Side-chain substitutions in a minibinder against a bacterial HD/PDEase domain protein

The site on this bacterial HD/PDEase domain-containing protein posed a mixed chemical problem. Its helices and loops presented acidic, basic and aromatic side chains close together, so a binder had to cover nonpolar surface without stranding charges away from water or a partner. All structures and outcomes described here were computed, and none was measured.

Target sequence: MKITKELIGKIEKEAREFFQDASGCHDWSHVERVRKMALHVGKLEKANVQVLEIASLLHDIGRRDEMKSKGLFCHAEKGAELAIEILDRYCIENEMKKEIIHCIFTHRNRTTKKPESLEAKILFDADKLDSSGAVSVARDFLFAGNAGSNCLYTGNEKKLAKSKINYSYTKEDSAILEYEINLKYIKDRMLTNTGKNIAKERHKFMKDFFERFWEEVGGKK

Starting minibinder, 91 residues: SDEERIERLLDRVYEVGMQNREREDMDEDFAKFEKKNMEIEIKGDEIIARFRVMGKTFELKEKLTPENEKRDFSNIMGKVLQVIELEKAKQ

Folding the sequences together gives this model.
């Protein structure tokens, strides 16, 4: 079976329908960035780029059902189920379909199944890389604004990050706290060598950004 | 009504939590919190949350300001999560 640009376009169109009401950090633009990164890493790792393109387009289609169920459905698991239905309509070869579903099912940390194939590891890395670097800084502040934050920082973030207390949803939960407790460690979660190298560079950007941020707040720059 | 207001505000907290999926370890506990273990009440300009965890009953109160209603509601729900996690960690 030949995977054509026309077939990819049809799958893309179906995937986009799941994002018509999406807002915030997990919109269609996130899917597009993940596709581009998965193809980039895939070419360097000599992976099956057809699997990666289709898996990346479909990887987040379960988020709408996850939100409607208030978290009872995991979007990776629900997304895998929905992807089977879509791939069956386009007669995708069974071994390719199986691999695409594995990539989607395992793209989160907390499913019972870990990425086993090169393609699944690449999708995992590509997805996490959207939470690193310049794009991540923008998404971080966008999320804080969507959560109703009325300030850019509290000034207590480093102190709070050293505690073991969960500040999610509280008034202390700033974009800078998110960096201090989570985003700065994304580089440590990569599964491929290419992913690790990209994550190191993206992390350096974030580190430099926030160091400069505090210099400007302090009037030093 | 107060009940409709509380449901809308609670739905918003779940929506924000789902958008913050990069902290997956922490968000899932809150998303799984069942309403039957928690009673939420609005009395005047206060939100009152009463809940049980590890056999203990807790009550938290936060002020509800007109200009920051969503943030204030999110804040008390975050404090409920903190108490739940701290009590479970004592095991």
């Amino acid at each position: 079976m030949k995977i054509t640009k026309e077939l990819i376009g049809k799958i893309e169109k179906e995937a986009r329908e799941f994002f018509q009401d999406a807002s915030g950090c997990h919109d269609w633009s996130h899917v597009e960035r993940v596709r581009k990164m998965a193809l980039h890493v895939g070419k360097l790792e000599k992976a099956n780029v057809q699997v990666l393109e289709i898996a990346s387009l479909l990887h987040d289609i379960g988020r709408r059902d996850e939100m409607k169920s208030k978290g009872l459905f995991c979007h990776a698991e629900k997304g895998a189920e929905l992807a089977i239905e879509i791939l069956d309509r386009y007669c995708i070869e069974n071994e390719m379909k199986k691999e695409i579903i594995h990539c989607i099912f395992t793209h989160r940390n907390r499913t019972t199944k870990k990425p086993e194939s090169l393609e699944a590891k690449i999708l995992f890395d590509a997805d996490k890389l959207d939470s690193s670097g310049a794009v991540s800084v923008a998404r971080d502040f966008l999320f804080a604004g969507n959560a109703g934050s009325n300030c850019l920082y509290t000034g207590n973030e480093k102190k709070l990050a050293k505690s073991k207390i969960n500040y999610s949803y509280t008034k202390e939960d700033s974009a800078i706290l998110e960096y201090e407790i989570n985003l700065k460690y994304i580089k440590d979660r990569m599964l491929t060598n290419t992913g690790k190298n990209i994550a190191k560079e993206r992390h350096k950007f974030m580190k430099d950004f926030f160091e400069r941020f505090w210099e400007e707040v302090g009037g030093k720059k | 009504s107060d009940e409709e207001r509380i449901e809308r505000l609670l739905d918003r907290v779940y929506e924000v939590g789902m958008q913050n999926r990069e902290r997956e370890d922490m968000d899932e506990d809150f998303a799984k919190f069942e309403k039957k273990n928690m009673e939420i009440e609005i009395k005047g300009d206060e939100i009152i949350a009463r809940f049980r965890v590890m056999g203990k009953t807790f009550e938290l109160k936060e002020k509800l300001t007109p200009e920051n209603e969503k943030r204030d509601f999110s804040n008390i729900m975050g404090k409920v999560l903190q108490v739940i996690e701290l009590e479970k960690a004592k095991q």

Each mutant carried one substitution and was compared with its parent, the best design up to that point.

For Q82->R, in binder helix 3, the prediction was severely impaired binding. The glutamine had rested against target I165 and N166 and hydrogen-bonded to the N166 backbone. With arginine, the binder could not be placed reliably. The longer, charged side chain may have fitted poorly against this target loop.

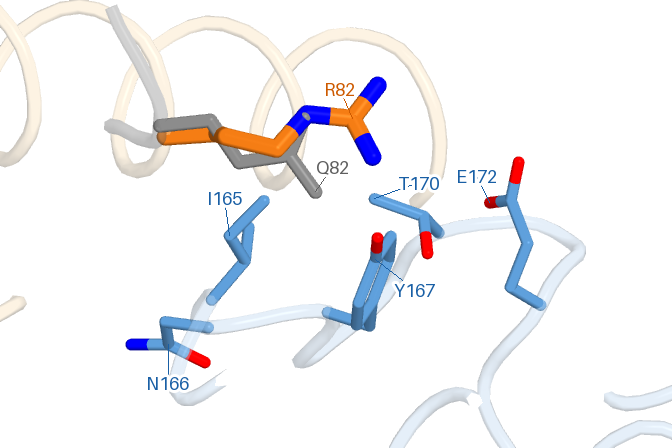
Q82->R, with the old side chain in gray, the new one in orange, and target residues including I165, N166 and Y167 in blue. Dashes in these pictures mark polar contacts in a single prediction; the description keeps to bonds found in a majority of the models.

The modelled affinity of the R23->T mutant was far lower than the parent's. From the loop after binder helix 1, the arginine had formed salt bridges with target D173 and E178 and a hydrogen bond with S168. Threonine is short and neutral and presumably could not replace these, although the mutant's placement was too uncertain to tell.

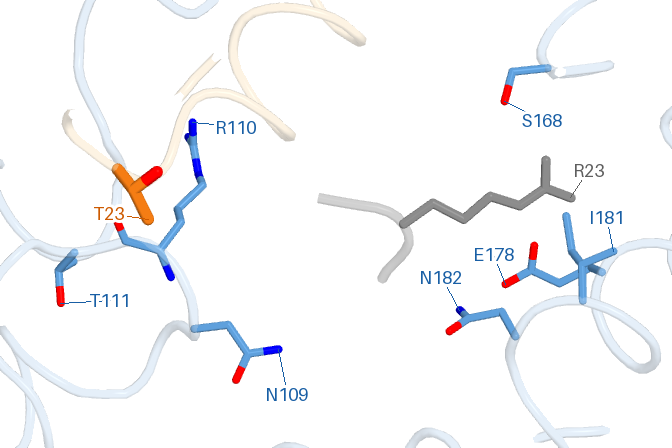
R23->T laid onto the parent's pose, with target residues including S168, E178 and N182.

The V13->F mutant's predicted affinity increased, and it became the parent. Both side chains at this helix 1 position touched target Y169, but a phenyl ring probably covered the tyrosine more fully than valine could. The gain came despite the loss of a salt bridge from binder E7 to target K70 and a hydrogen bond from binder E22 to target H26.

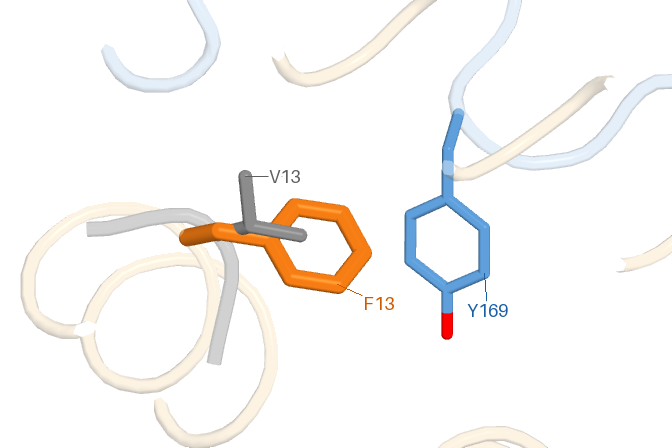
V13->F beside target Y169.

Once V16->M was in helix 1, expected affinity was about unchanged, and valine was kept. Valine had lain against target F143, N146 and A147, whereas methionine gave up N146 and reached Y169. This looked like an even exchange of packing partners.

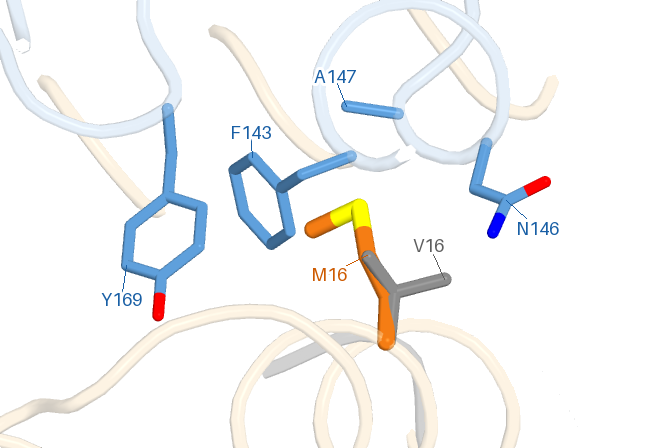
V16->M with target F143, N146, A147 and Y169.

Modelling of N20->L, in the loop after binder helix 1, indicated greatly impaired binding. Asparagine had sat against target F143, but leucine found no consistent partner and the binder adopted a different pose. Leucine's bulky, forked end may have suited this loop poorly, though the changed pose obscured the cause.

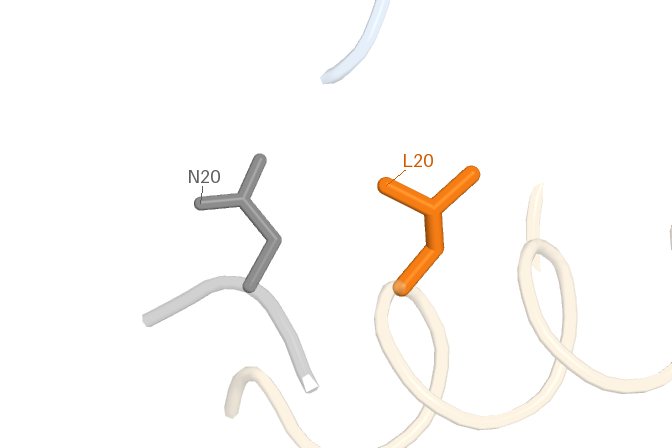
N20->L, with the parent laid onto the mutant's pose and no target residue near enough to draw.

The D27->I mutant's computed affinity was higher than the parent's, and the substitution was carried forward with F13. This helix 2 aspartate had hydrogen-bonded to target Y169 in the starting design but had no lasting contact in the parent. Isoleucine packed against Y169, while binder R23 gained packing with target F143, S168 and Y169. Replacing an idle charge with hydrocarbon probably helped enclose the tyrosine ring.

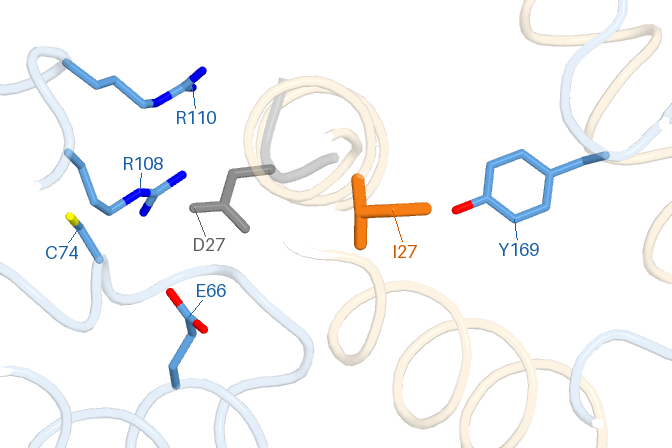
D27->I with target residues including R108, R110 and Y169.

The K70->F mutant's predicted affinity was maintained, so the parent stood. The binder's lysine, in helix 3, had made no persistent target contact, and phenylalanine reached target A147. Binder Q82 also gained contact with target N166, and binder Q19 a hydrogen bond to target N146, but these additions brought no clear benefit.

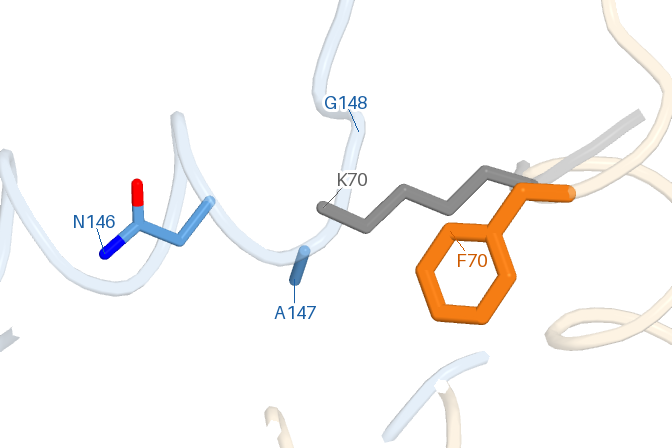
Binder K70->F with target N146, A147 and G148.

With Q82->V in the sequence, modelled affinity was essentially unchanged, and glutamine stayed. Valine lost the hydrogen bond to the target N166 backbone but kept I165 and added Y167. Binder E85 took over that backbone bond, while binder E62 lost its salt bridge to target K171. Glutamine thus seemed dispensable, suggesting that arginine's size or charge had caused the earlier loss.

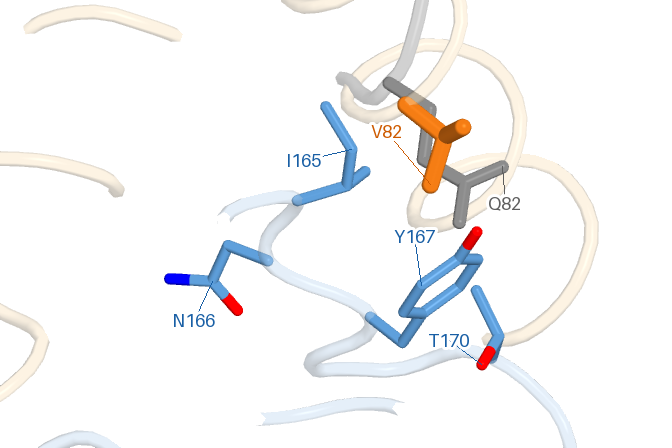
Q82->V with target I165, N166, Y167 and T170.

The prediction for D25->P, early in helix 2, was largely unaltered binding, and it was not adopted. Aspartate had formed salt bridges with target R108 and R110 and a hydrogen bond from its backbone to R110. Proline kept only the packing against R110. It is often tolerated in a helix's first turn, where its rigidity may have offset the lost bonds.

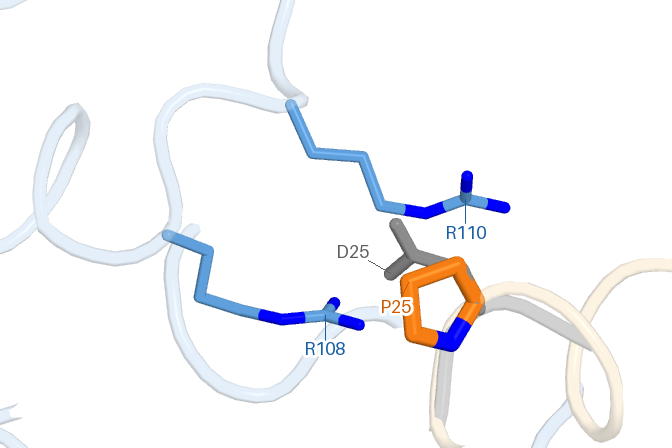
D25->P with target R108 and R110.

The S74->N mutant appeared in the computation to bind about as well as the parent, which was retained. This helix 3 position exchanged a hydrogen bond to the backbone of target Y169 for one to the backbone of A147, plausibly of similar worth.

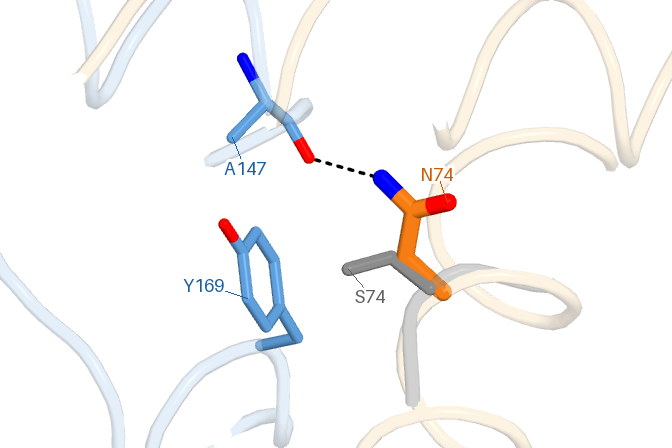
S74->N with target A147 and Y169.

The E24->N mutant's expected affinity held steady, leaving the parent in place. The helix 2 glutamate had paired with target R63 and R108 but also lay near the acidic E66. Asparagine made a hydrogen bond to R63 instead. Removing the charge removed both attraction and repulsion, which may have roughly cancelled.

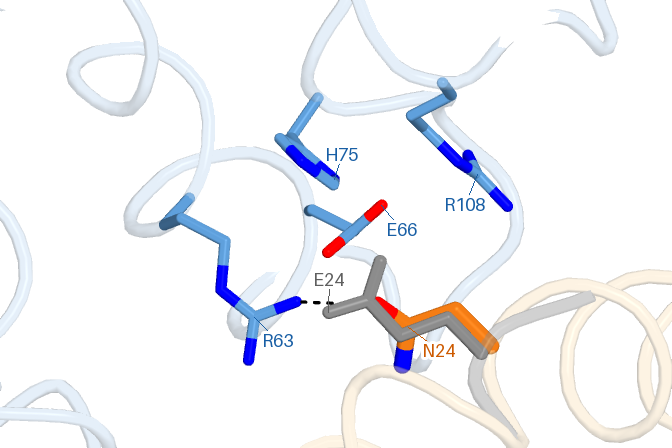
E24->N with target R63, E66, H75 and R108.

Once D72->Q was in helix 3, predicted affinity was much the same, and aspartate was kept. Its salt bridge to target K171 disappeared, and glutamine found no regular partner. The ion pair apparently contributed little, perhaps because water competed well for both charges.

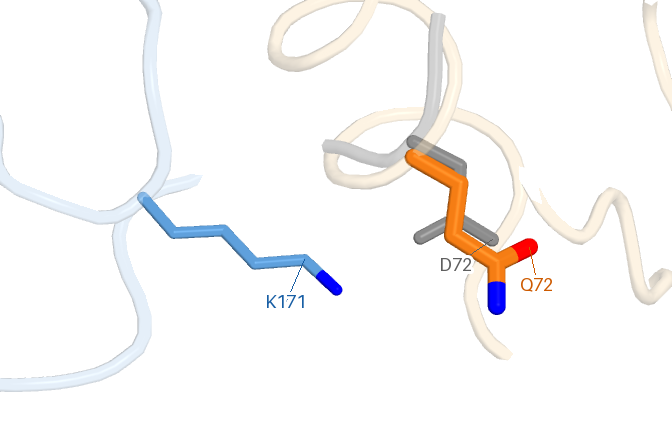
D72->Q beside target K171.

For R23->M, the model indicated impaired binding, and arginine stayed. Methionine preserved this loop position's packing against target F143, S168 and Y169 and also touched E178, but it could not form the salt bridges to D173 and E178. A new hydrogen bond from binder E22 to target N182 did not make up the difference. Together with the threonine mutant, this suggested that the position needed charge as well as reach.

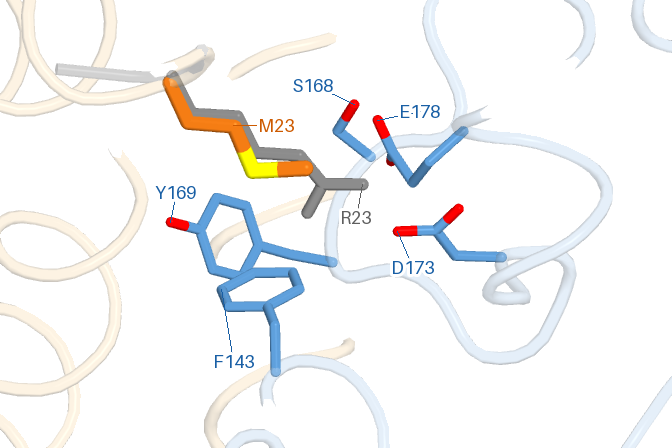
R23->M with target F143, S168, Y169, D173 and E178.

The computed affinity of the N20->M mutant was similar to the parent's, and it was not carried forward. In this parent, asparagine touched target F143 and hydrogen-bonded to E178, and methionine packed against both. Hydrophobicity alone therefore seemed unlikely to explain the leucine result. Methionine's flexible, unbranched chain may have fitted more easily, although the two mutants had different parents.

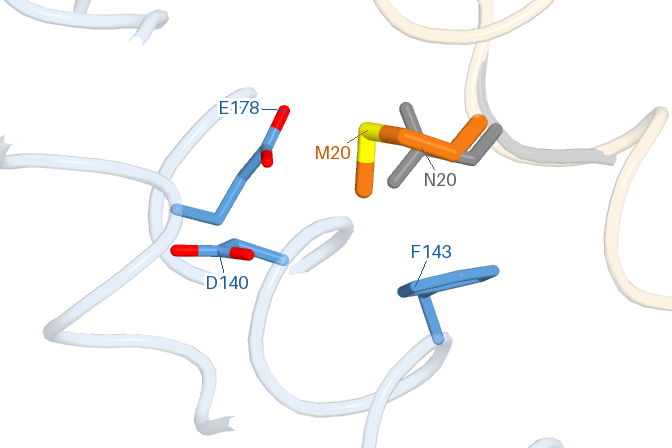
N20->M with target D140, F143 and E178.

The N75->S mutant's modelled affinity was maintained, and the parent was kept. The helix 3 asparagine had packed against target T170 and K171 and bonded to the backbones of Y169 and K171. Serine retained only the K171 packing, and binder S74 lost its bond to target Y169. A new hydrogen bond from binder N68 to the target G148 backbone may have compensated, but the contacts did not fully explain the tolerance.

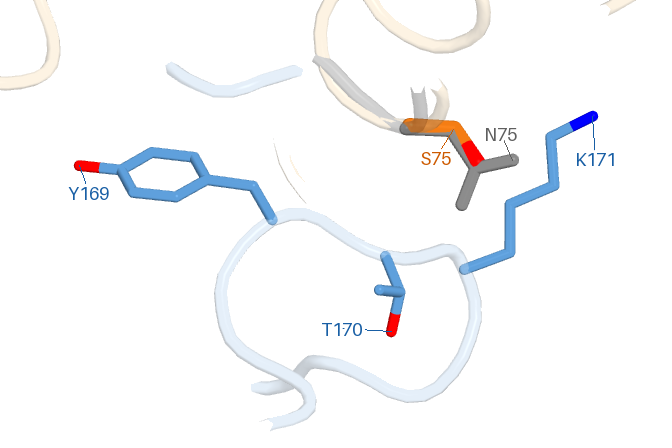
N75->S with target Y169, T170 and K171.

With E15->Q in helix 1, expected affinity was about unchanged, and glutamate remained. It had leaned on target M67, which glutamine only grazed. The glutamate had no salt bridge to the target, which probably explains why its charge was not missed.

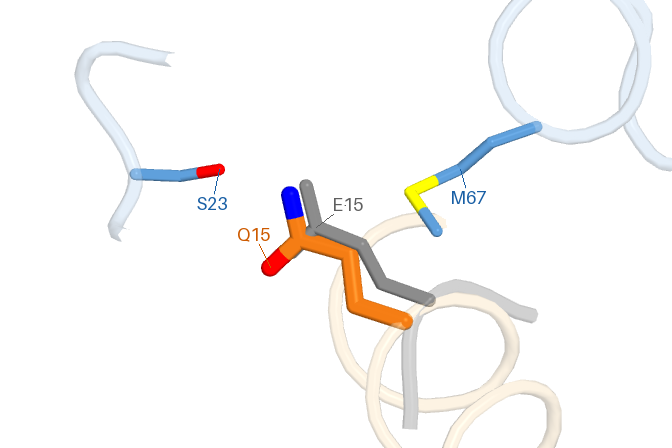
E15->Q with target S23 and M67.

The best design overall carried V13->F and D27->I. It was predicted to bind far better than the starting design, with a confidently modelled interface.

Final sequence: SDEERIERLLDRFYEVGMQNREREDMIEDFAKFEKKNMEIEIKGDEIIARFRVMGKTFELKEKLTPENEKRDFSNIMGKVLQVIELEKAKQ

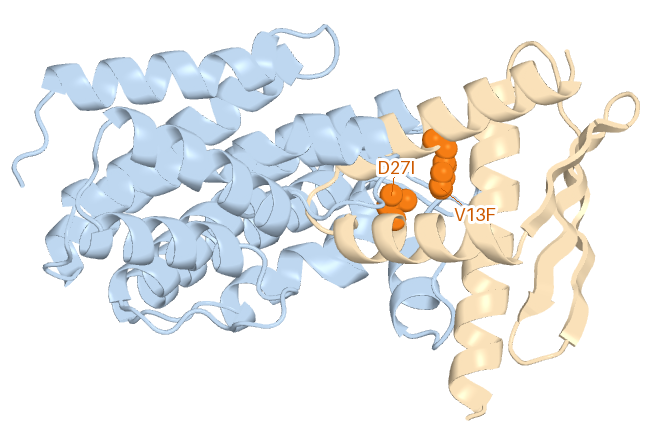
The final complex, with the target in pale blue, the binder in pale orange, and binder F13 and I27 as orange spheres.

Taken together, the predictions favored nonpolar packing around target Y169, supplied by an aromatic ring at binder position 13 and a branched aliphatic side chain at 27. They also favored arginine at binder position 23, whose stem lay against target F143, S168 and Y169 while its charged tip paired with D173 and E178. Against target F143, binder position 16 accepted valine or methionine, and position 20 asparagine or methionine.

The polar contacts of binder positions 24, 25, 72, 74, 75 and 82 could be lost or exchanged one position at a time at little predicted cost, though combinations were untested. Extra contacts were no guarantee of a gain, since the hydrogen bond from binder Q19 to target N146 recurred in many mutants that only matched their parent. The choices to avoid, by these predictions, were an uncharged side chain at binder position 23, leucine at 20 and arginine at 82.